# Tuning an antibody against a phage NUMOD-like domain protein

The starting design is an antibody Fv whose heavy and light chains both rest against helices and neighbouring loops of the target. That target is a DNA endonuclease I-HmuI-like NUMOD-like domain-containing protein from unclassified Caudoviricetes, or possibly one domain of it.

Target sequence: MTLPVVGVSIATGERFTYPSIAAACREGGFQDDCVALCVKGLARHHAGFKWHEEGKEDQAPTPSPQVMAVAELRNAGHTNREIAAIMGVSYGQIRVYAARAVVAGLCKSRKKGERV

Starting design: VH: EVKLHQSGAELVNPGASVKISCKAPGYTFTNYYMEWVKQRPGHGLEWIGEIDPEKGNTNYNEKFKDKATFTADTSSNTAYMQLSSLTSDDSAVYYCAKEEFDYWGQGTTVTVSS VL: DIELTQSPSSMYASLGERVTITCKASQDIEQVLNWFQQKPGKSPKTLIYHATKLEDGVPSRFSGSGSGQDYSLIISSLEFEDMGIYYCLQLDEDKLTFGGGTKLELK

Residues are numbered sequentially along each chain, not by an antibody numbering scheme. The heavy chain loops gather around target T79, R81 and Y91 and reach target E114. The light chain covers target A99, V102 and V103 and extends to the loop containing target S109 and R110. Both chains contact target R95.

All structures and outcomes here are computed rather than measured, reflecting how a prediction model judges each variant's interface. Each round mutates the working design, meaning the best design so far.

## Round 1: heavy E54->Y

Is predicted binding gained or reduced with heavy E54->Y?

Result: Reduced. The starting design remains the working design.

Heavy E54, in CDR-H2, lies against target R81 and forms a salt bridge with it. Tyrosine stays against the arginine but cannot pair with its charge, and heavy Y33 loses its own contact with that residue. These losses seem to matter in this design, even though heavy Y103 gains packing against target K112, as does light E30 against target R100.

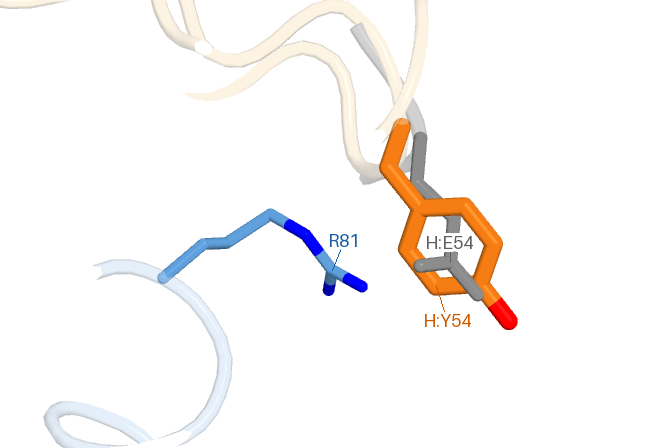
Heavy E54->Y beside target R81, with the old side chain in gray, the new one in orange and the target in blue. These views use one predicted model apiece and draw its polar contacts as dashes; the description keeps to bonds found in a majority of the models.

## Round 2: light D92->N

Does light D92->N leave predicted binding better or worse than in the working design?

Result: Worse. The working design stays as it is.

Light D92, in CDR-L3, makes a backbone hydrogen bond with target R95. With asparagine, the model cannot place the antibody reliably, so there are no new contacts to compare. Removing a negative charge near target arginines may weaken attraction here, but that is only an inference.

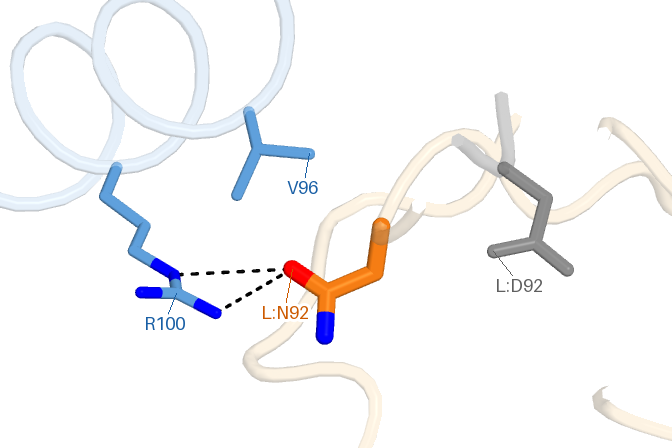
Light D92->N with target V96 and R100.

## Round 3: heavy N31->R + light D92->N

How does heavy N31->R + light D92->N compare with the working design?

Result: It is predicted to outperform it. Both mutations are carried forward.

Heavy N31, in CDR-H1, offers only a backbone hydrogen bond with target T79. Arginine keeps that bond, rests against T79, hydrogen bonds to the backbone of target G77 and forms salt bridges with target E82 and E114. Its long, positive side chain appears well suited to this acidic spot on a largely basic surface.

Light N92 gives up the backbone bond with target R95 and only grazes target V96. Heavy E35 also loses its salt bridge to target R95, and light E93 leaves target G92 and Q93. Since light D92->N alone fares worse, the arginine is the likely source of the gain.

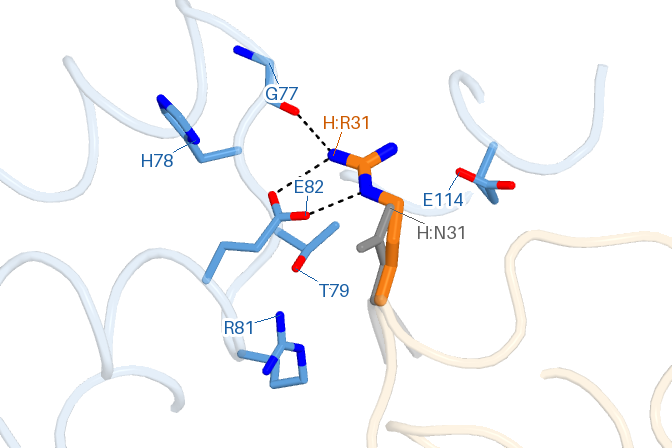
Heavy N31->R among target G77, T79, E82 and E114.

## Round 4: heavy Y33->W + heavy E99->F

Should heavy Y33->W + heavy E99->F go forward in affinity maturation?

Result: No; the pair is predicted to undermine binding severely.

Heavy Y33, in CDR-H1, sits against target R81 and Y91. Heavy E99, in CDR-H3, touches the same tyrosine and hydrogen bonds to it. The variant has no dependable modelled placement. Two bulkier side chains may crowd this site while removing a polar bond, but this round cannot separate their effects.

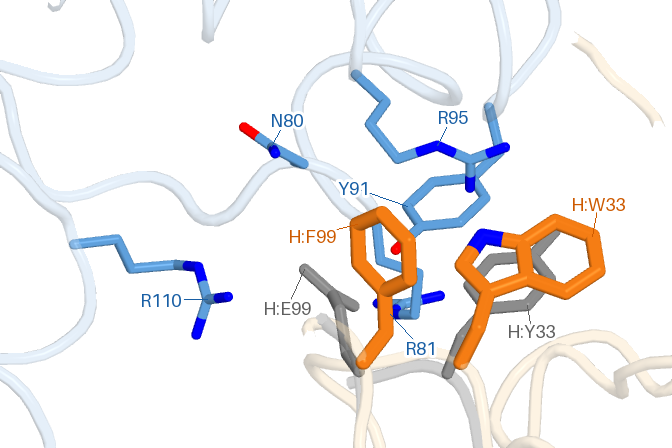
Heavy Y33->W + heavy E99->F, overlaid on the earlier design's pose near target R81, Y91 and R95.

## Round 5: heavy R31->H

Is modelled binding gained or reduced with heavy R31->H?

Result: Greatly reduced. Heavy R31 stays.

Histidine retains just the backbone hydrogen bond with target T79. The salt bridges to target E82 and E114 disappear, along with the bond to target G77 and the packing against T79. Shorter and mostly uncharged at neutral pH, histidine probably lacks both the reach and the charge this site favors.

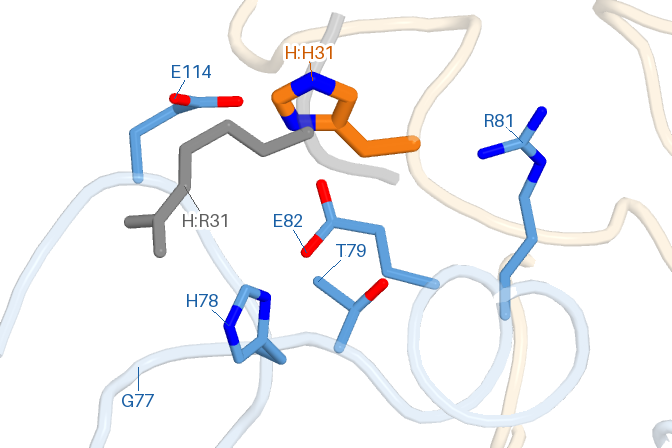
Heavy R31->H with target G77, T79, E82 and E114.

## Round 6: heavy E99->F

With heavy E99->F, is the antibody expected to bind better or worse than the working design?

Result: Far worse. The mutation is dropped.

Phenylalanine cannot reproduce the hydrogen bond from heavy E99 to target Y91, and the model finds no convincing arrangement for the complex. The position seems to need a polar, acidic partner more than an aromatic ring. This mutation alone could account for round 4, which leaves the effect of heavy Y33->W unknown.

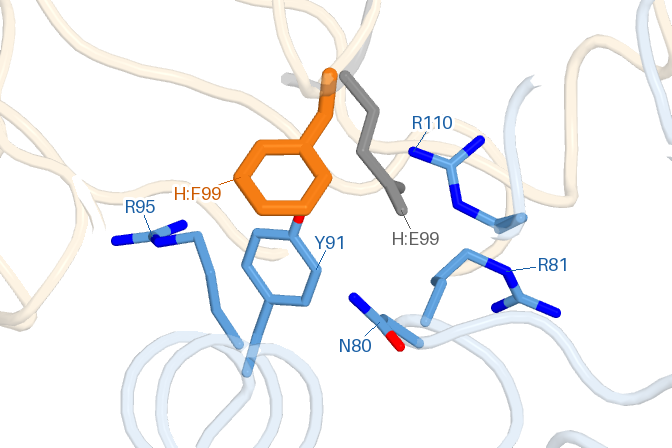
Heavy E99->F, superimposed on the earlier design's pose with target N80, Y91 and R95.

## Round 7: heavy T30->Q + heavy D52->Q

How does heavy T30->Q + heavy D52->Q measure up against the working design?

Result: It is predicted to underperform by a wide margin. Neither mutation is kept.

Both original residues engage target R81: heavy T30 in CDR-H1 through a backbone hydrogen bond, and heavy D52 in CDR-H2 through packing and a salt bridge. The variant's placement is too uncertain to read contacts from. Losing the aspartate's charge is a plausible cause, though either longer glutamine could also fit poorly.

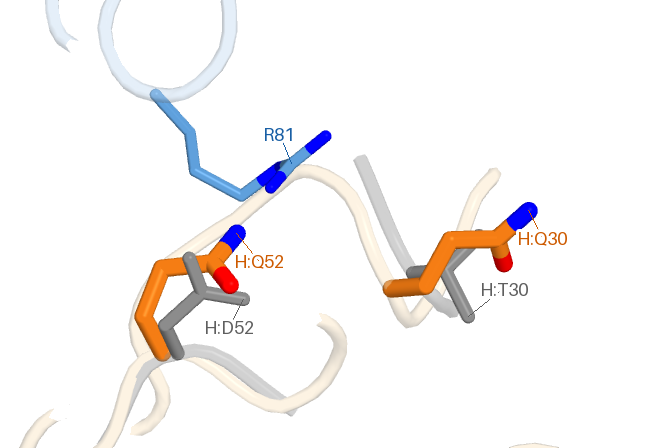
Heavy T30->Q + heavy D52->Q, overlaid on the earlier design's pose beside target R81.

## Round 8: heavy R31->Y

Does heavy R31->Y belong in the maturing antibody?

Result: No; it is expected to weaken binding sharply.

Tyrosine is large and can hydrogen bond, but it cannot replace the arginine's salt bridges to target E82 and E114. No trustworthy pose emerges. Together with the histidine variant, this suggests that a ring is a poor substitute for a flexible, positive side chain here.

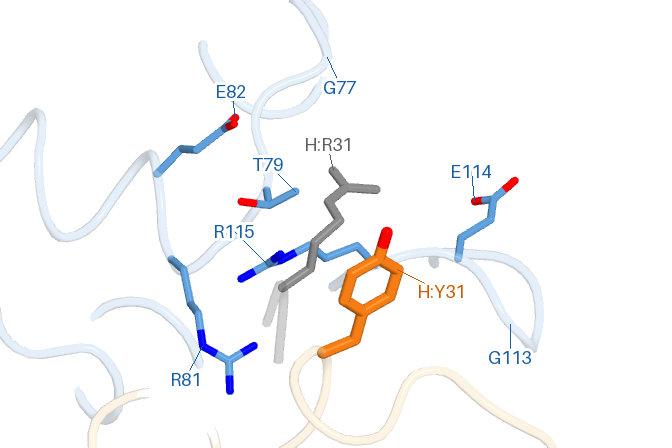
Heavy R31->Y near target G77, T79, E82 and E114.

## Round 9: light K53->V + light E93->L

Is predicted binding gained or reduced with light K53->V + light E93->L?

Result: Neither; it is about unchanged. The pair is not adopted.

In CDR-L2, light K53 only brushes target V102, and valine makes similarly faint contact with target V102 and S109. In CDR-L3, leucine preserves the backbone hydrogen bond of light E93 with target R95 and adds packing against target Q93 and V96.

Elsewhere, light V32 meets target V96, and new hydrogen bonds link heavy R31 to target R81 and heavy E99 to target N80. The contacts do not explain why these additions bring no clear benefit.

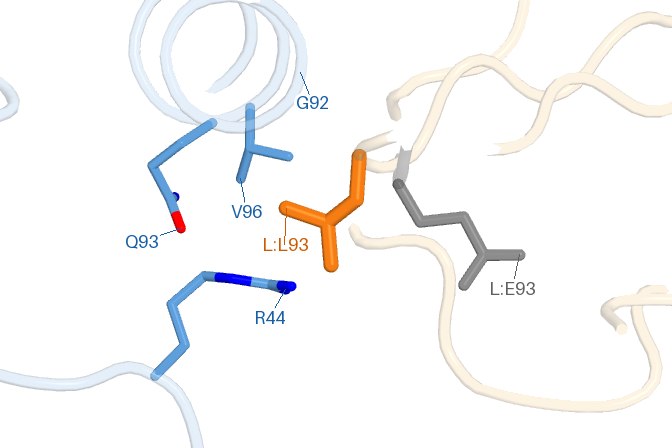
Light E93->L near target G92, Q93 and V96, with the old binder laid onto the new pose.

## Round 10: heavy D102->E

Does heavy D102->E make computed binding better or worse than in the working design?

Result: Better. Heavy E102 joins the working design.

This CDR-H3 mutation keeps the negative charge and lengthens the side chain by one carbon. The aspartate lies against target K111, whereas the glutamate lies against target R110. The extra reach may give a better fit along this basic loop, although no salt bridge is modelled for the new residue.

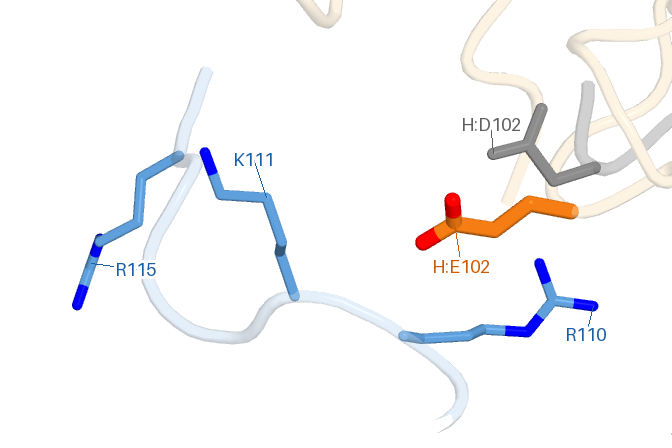
Heavy D102->E with target R110, K111 and R115.

## Round 11: heavy E54->Y

How does heavy E54->Y fare against the current working design?

Result: It is predicted to roughly match it. Heavy E54 stays.

As in round 1, tyrosine keeps contact with target R81 and sacrifices the salt bridge. Heavy Y32 also loses its packing against target E114, and light Y49 its hydrogen bond to target S109. The mutations adopted since round 1 may have made the interface less dependent on this salt bridge.

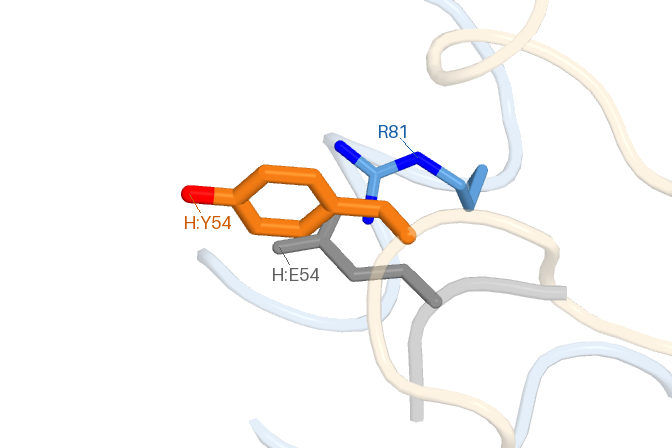
Heavy E54->Y next to target R81.

## Round 12: light Y49->T

Should light Y49->T go forward in affinity maturation?

Result: Yes; it is predicted to boost binding, and it enters the working design.

Light Y49, a framework residue beside CDR-L2, presses against target S109 and hydrogen bonds to it. The smaller threonine only skims target S109 and R110. Neighbouring light H50 gains packing against target V103, while heavy Y32 loses its contacts with target E114 and light L91 comes away from target R95.

Removing the ring may let CDR-L2 settle more comfortably against the target helix, but the contacts alone do not account for the improvement.

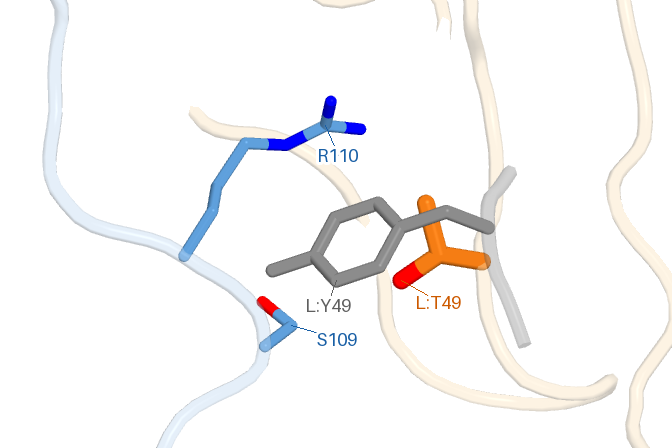
Light Y49->T beside target S109 and R110.

## Round 13: light K53->I

Is modelled binding gained or reduced with light K53->I?

Result: Neither; it stays about level. Light K53 is retained.

In the working design, this lysine now rests on target V102. Isoleucine makes only glancing contact with target V102 and S109. As with valine in round 9, a branched hydrophobic side chain seems to find little to grip here.

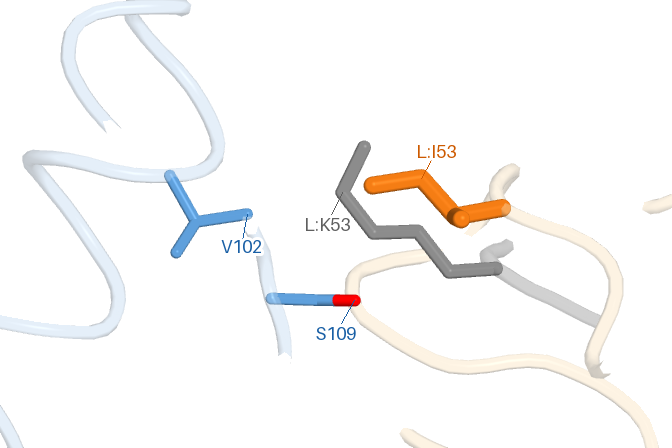
Light K53->I with target V102 and S109.

## Round 14: heavy E54->Y

With light T49 in place, does heavy E54->Y leave predicted binding better or worse?

Result: Neither; it looks about equal. The working design is unchanged.

Tyrosine again lies against target R81 without the glutamate's salt bridge, and no other contacts shift. Heavy D52 also pairs with that arginine, which may be enough at this stage.

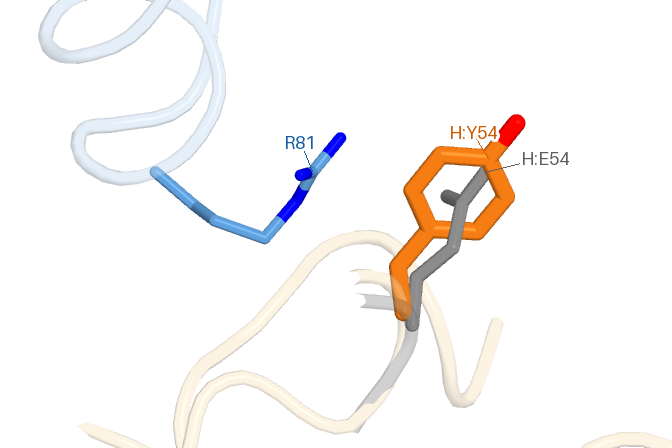
Heavy E54->Y alongside target R81.

## Round 15: heavy T28->D

How does heavy T28->D compare with the working design?

Result: It is expected to perform about equally, and is not kept.

Heavy T28, in CDR-H1, hydrogen bonds to target E114. Aspartate makes no lasting contact with the target, as might be expected of an acid near another acid. The bond appears dispensable, perhaps because heavy R31 also holds target E114.

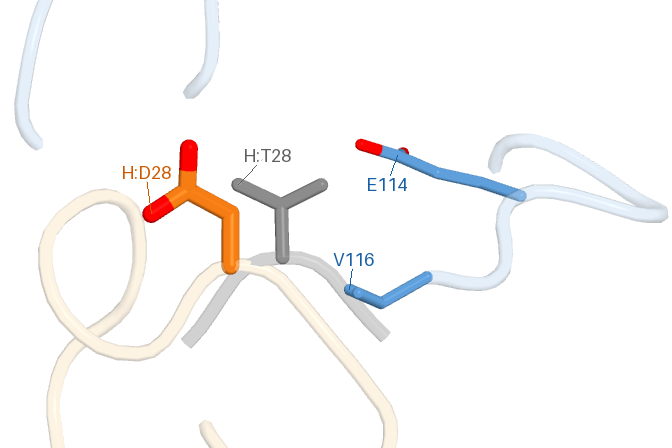
Heavy T28->D with target E114 and V116.

## Round 16: heavy T28->D + heavy E54->Y

Should heavy T28->D + heavy E54->Y go into the maturing antibody?

Result: Optional; predicted binding seems unaffected. The working design continues without them.

Heavy D28 loses the threonine's hydrogen bond to target E114 and just brushes target V116. Heavy Y54 keeps the packing against target R81 but not the salt bridge. Heavy Y32 gains a hydrogen bond to target E114, which may partly compensate. Two mutations tolerated separately in this design are also tolerated together.

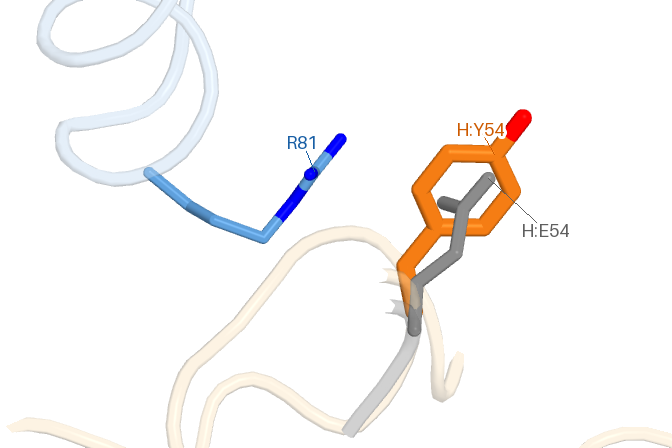
The heavy E54->Y mutation with target R81.

## Round 17: light E30->P + light N92->R

Is predicted binding gained or reduced with light E30->P + light N92->R?

Result: Greatly reduced. Both mutations are discarded.

Light E30, in CDR-L1, forms salt bridges with target R44 and R100. Proline loses both and only grazes target V96, A99 and R100. Light position 92 stays loosely engaged, with asparagine near target V96 and R100 and arginine near target G92 and V96.

Light D94 and L96 lose contact with target R95, and light H50 with target V103. In exchange, light L91 gains a backbone bond with target R95, light K53 meets target S109 and heavy Y32 meets target E114. Removing an acid and adding a base probably suits this arginine-rich surface poorly, and proline may reshape its loop. Neither mutation can be blamed individually.

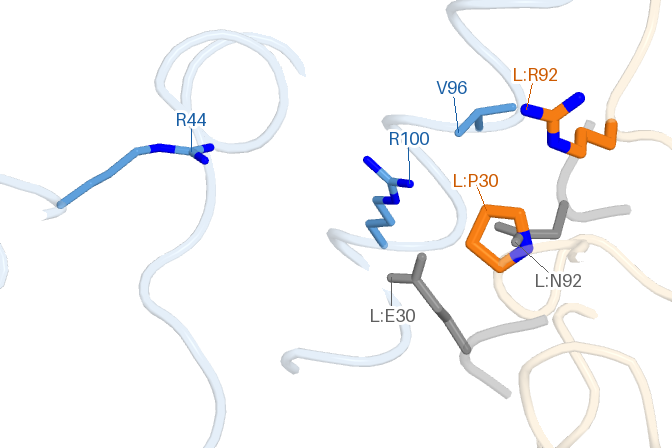
Light E30->P + light N92->R near target R44, V96 and R100.

## The final design: heavy N31->R + heavy D102->E + light Y49->T + light D92->N

The best design is the one reached in round 12. It is predicted to bind far better than the starting design, and its interface is modelled with confidence.

Final design: VH: EVKLHQSGAELVNPGASVKISCKAPGYTFTRYYMEWVKQRPGHGLEWIGEIDPEKGNTNYNEKFKDKATFTADTSSNTAYMQLSSLTSDDSAVYYCAKEEFEYWGQGTTVTVSS VL: DIELTQSPSSMYASLGERVTITCKASQDIEQVLNWFQQKPGKSPKTLITHATKLEDGVPSRFSGSGSGQDYSLIISSLEFEDMGIYYCLQLNEDKLTFGGGTKLELK

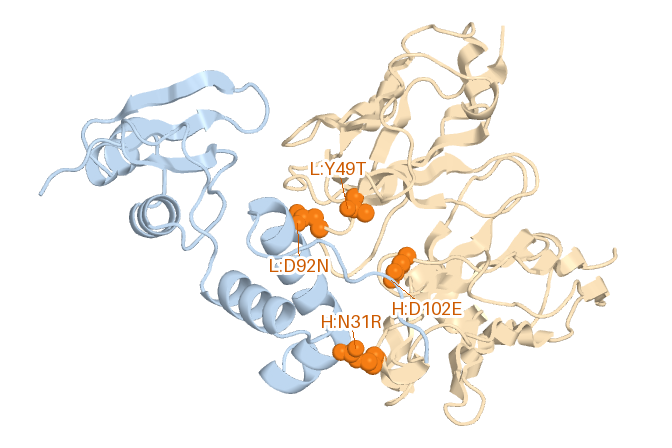
The whole final complex, with the target in pale blue, the binder in pale orange and side chains that differ from the start as orange spheres.

## What this target wants from a binder

The predictions favor a mostly acidic binding surface with a well-placed arginine. That arginine belongs at heavy 31, where it reaches target E82 and E114. Histidine and tyrosine are both poor replacements.

Around it, the favored design keeps heavy E99 as a hydrogen-bond partner for target Y91, with the ring of heavy Y33 alongside. Acids meet the target's bases: heavy D52 pairs with target R81, heavy E50 with target R95, light E30 with target R44 and R100, and light E55 and D56 with target R110 and K112. These pairings come from the modelled structure, and none is tested by a single mutation. Light Q31, V32 and H50 cover the hydrophobic patch of target A99, V102 and V103.

Size also matters to the predictions, which prefer glutamate to aspartate at heavy 102 and threonine to tyrosine at light 49. Heavy 28 and light 53 and 93 tolerate the substitutions tried, as does heavy 54 in the improved designs. Light N92 is carried along with no evidence that it helps by itself.

The predictions argue against phenylalanine at heavy 99 and against the paired mutations that remove the acid at heavy 52 or light 30. They favor keeping those polar partners, and show no clear reward for the hydrophobic side chains tried at light 53 and 93.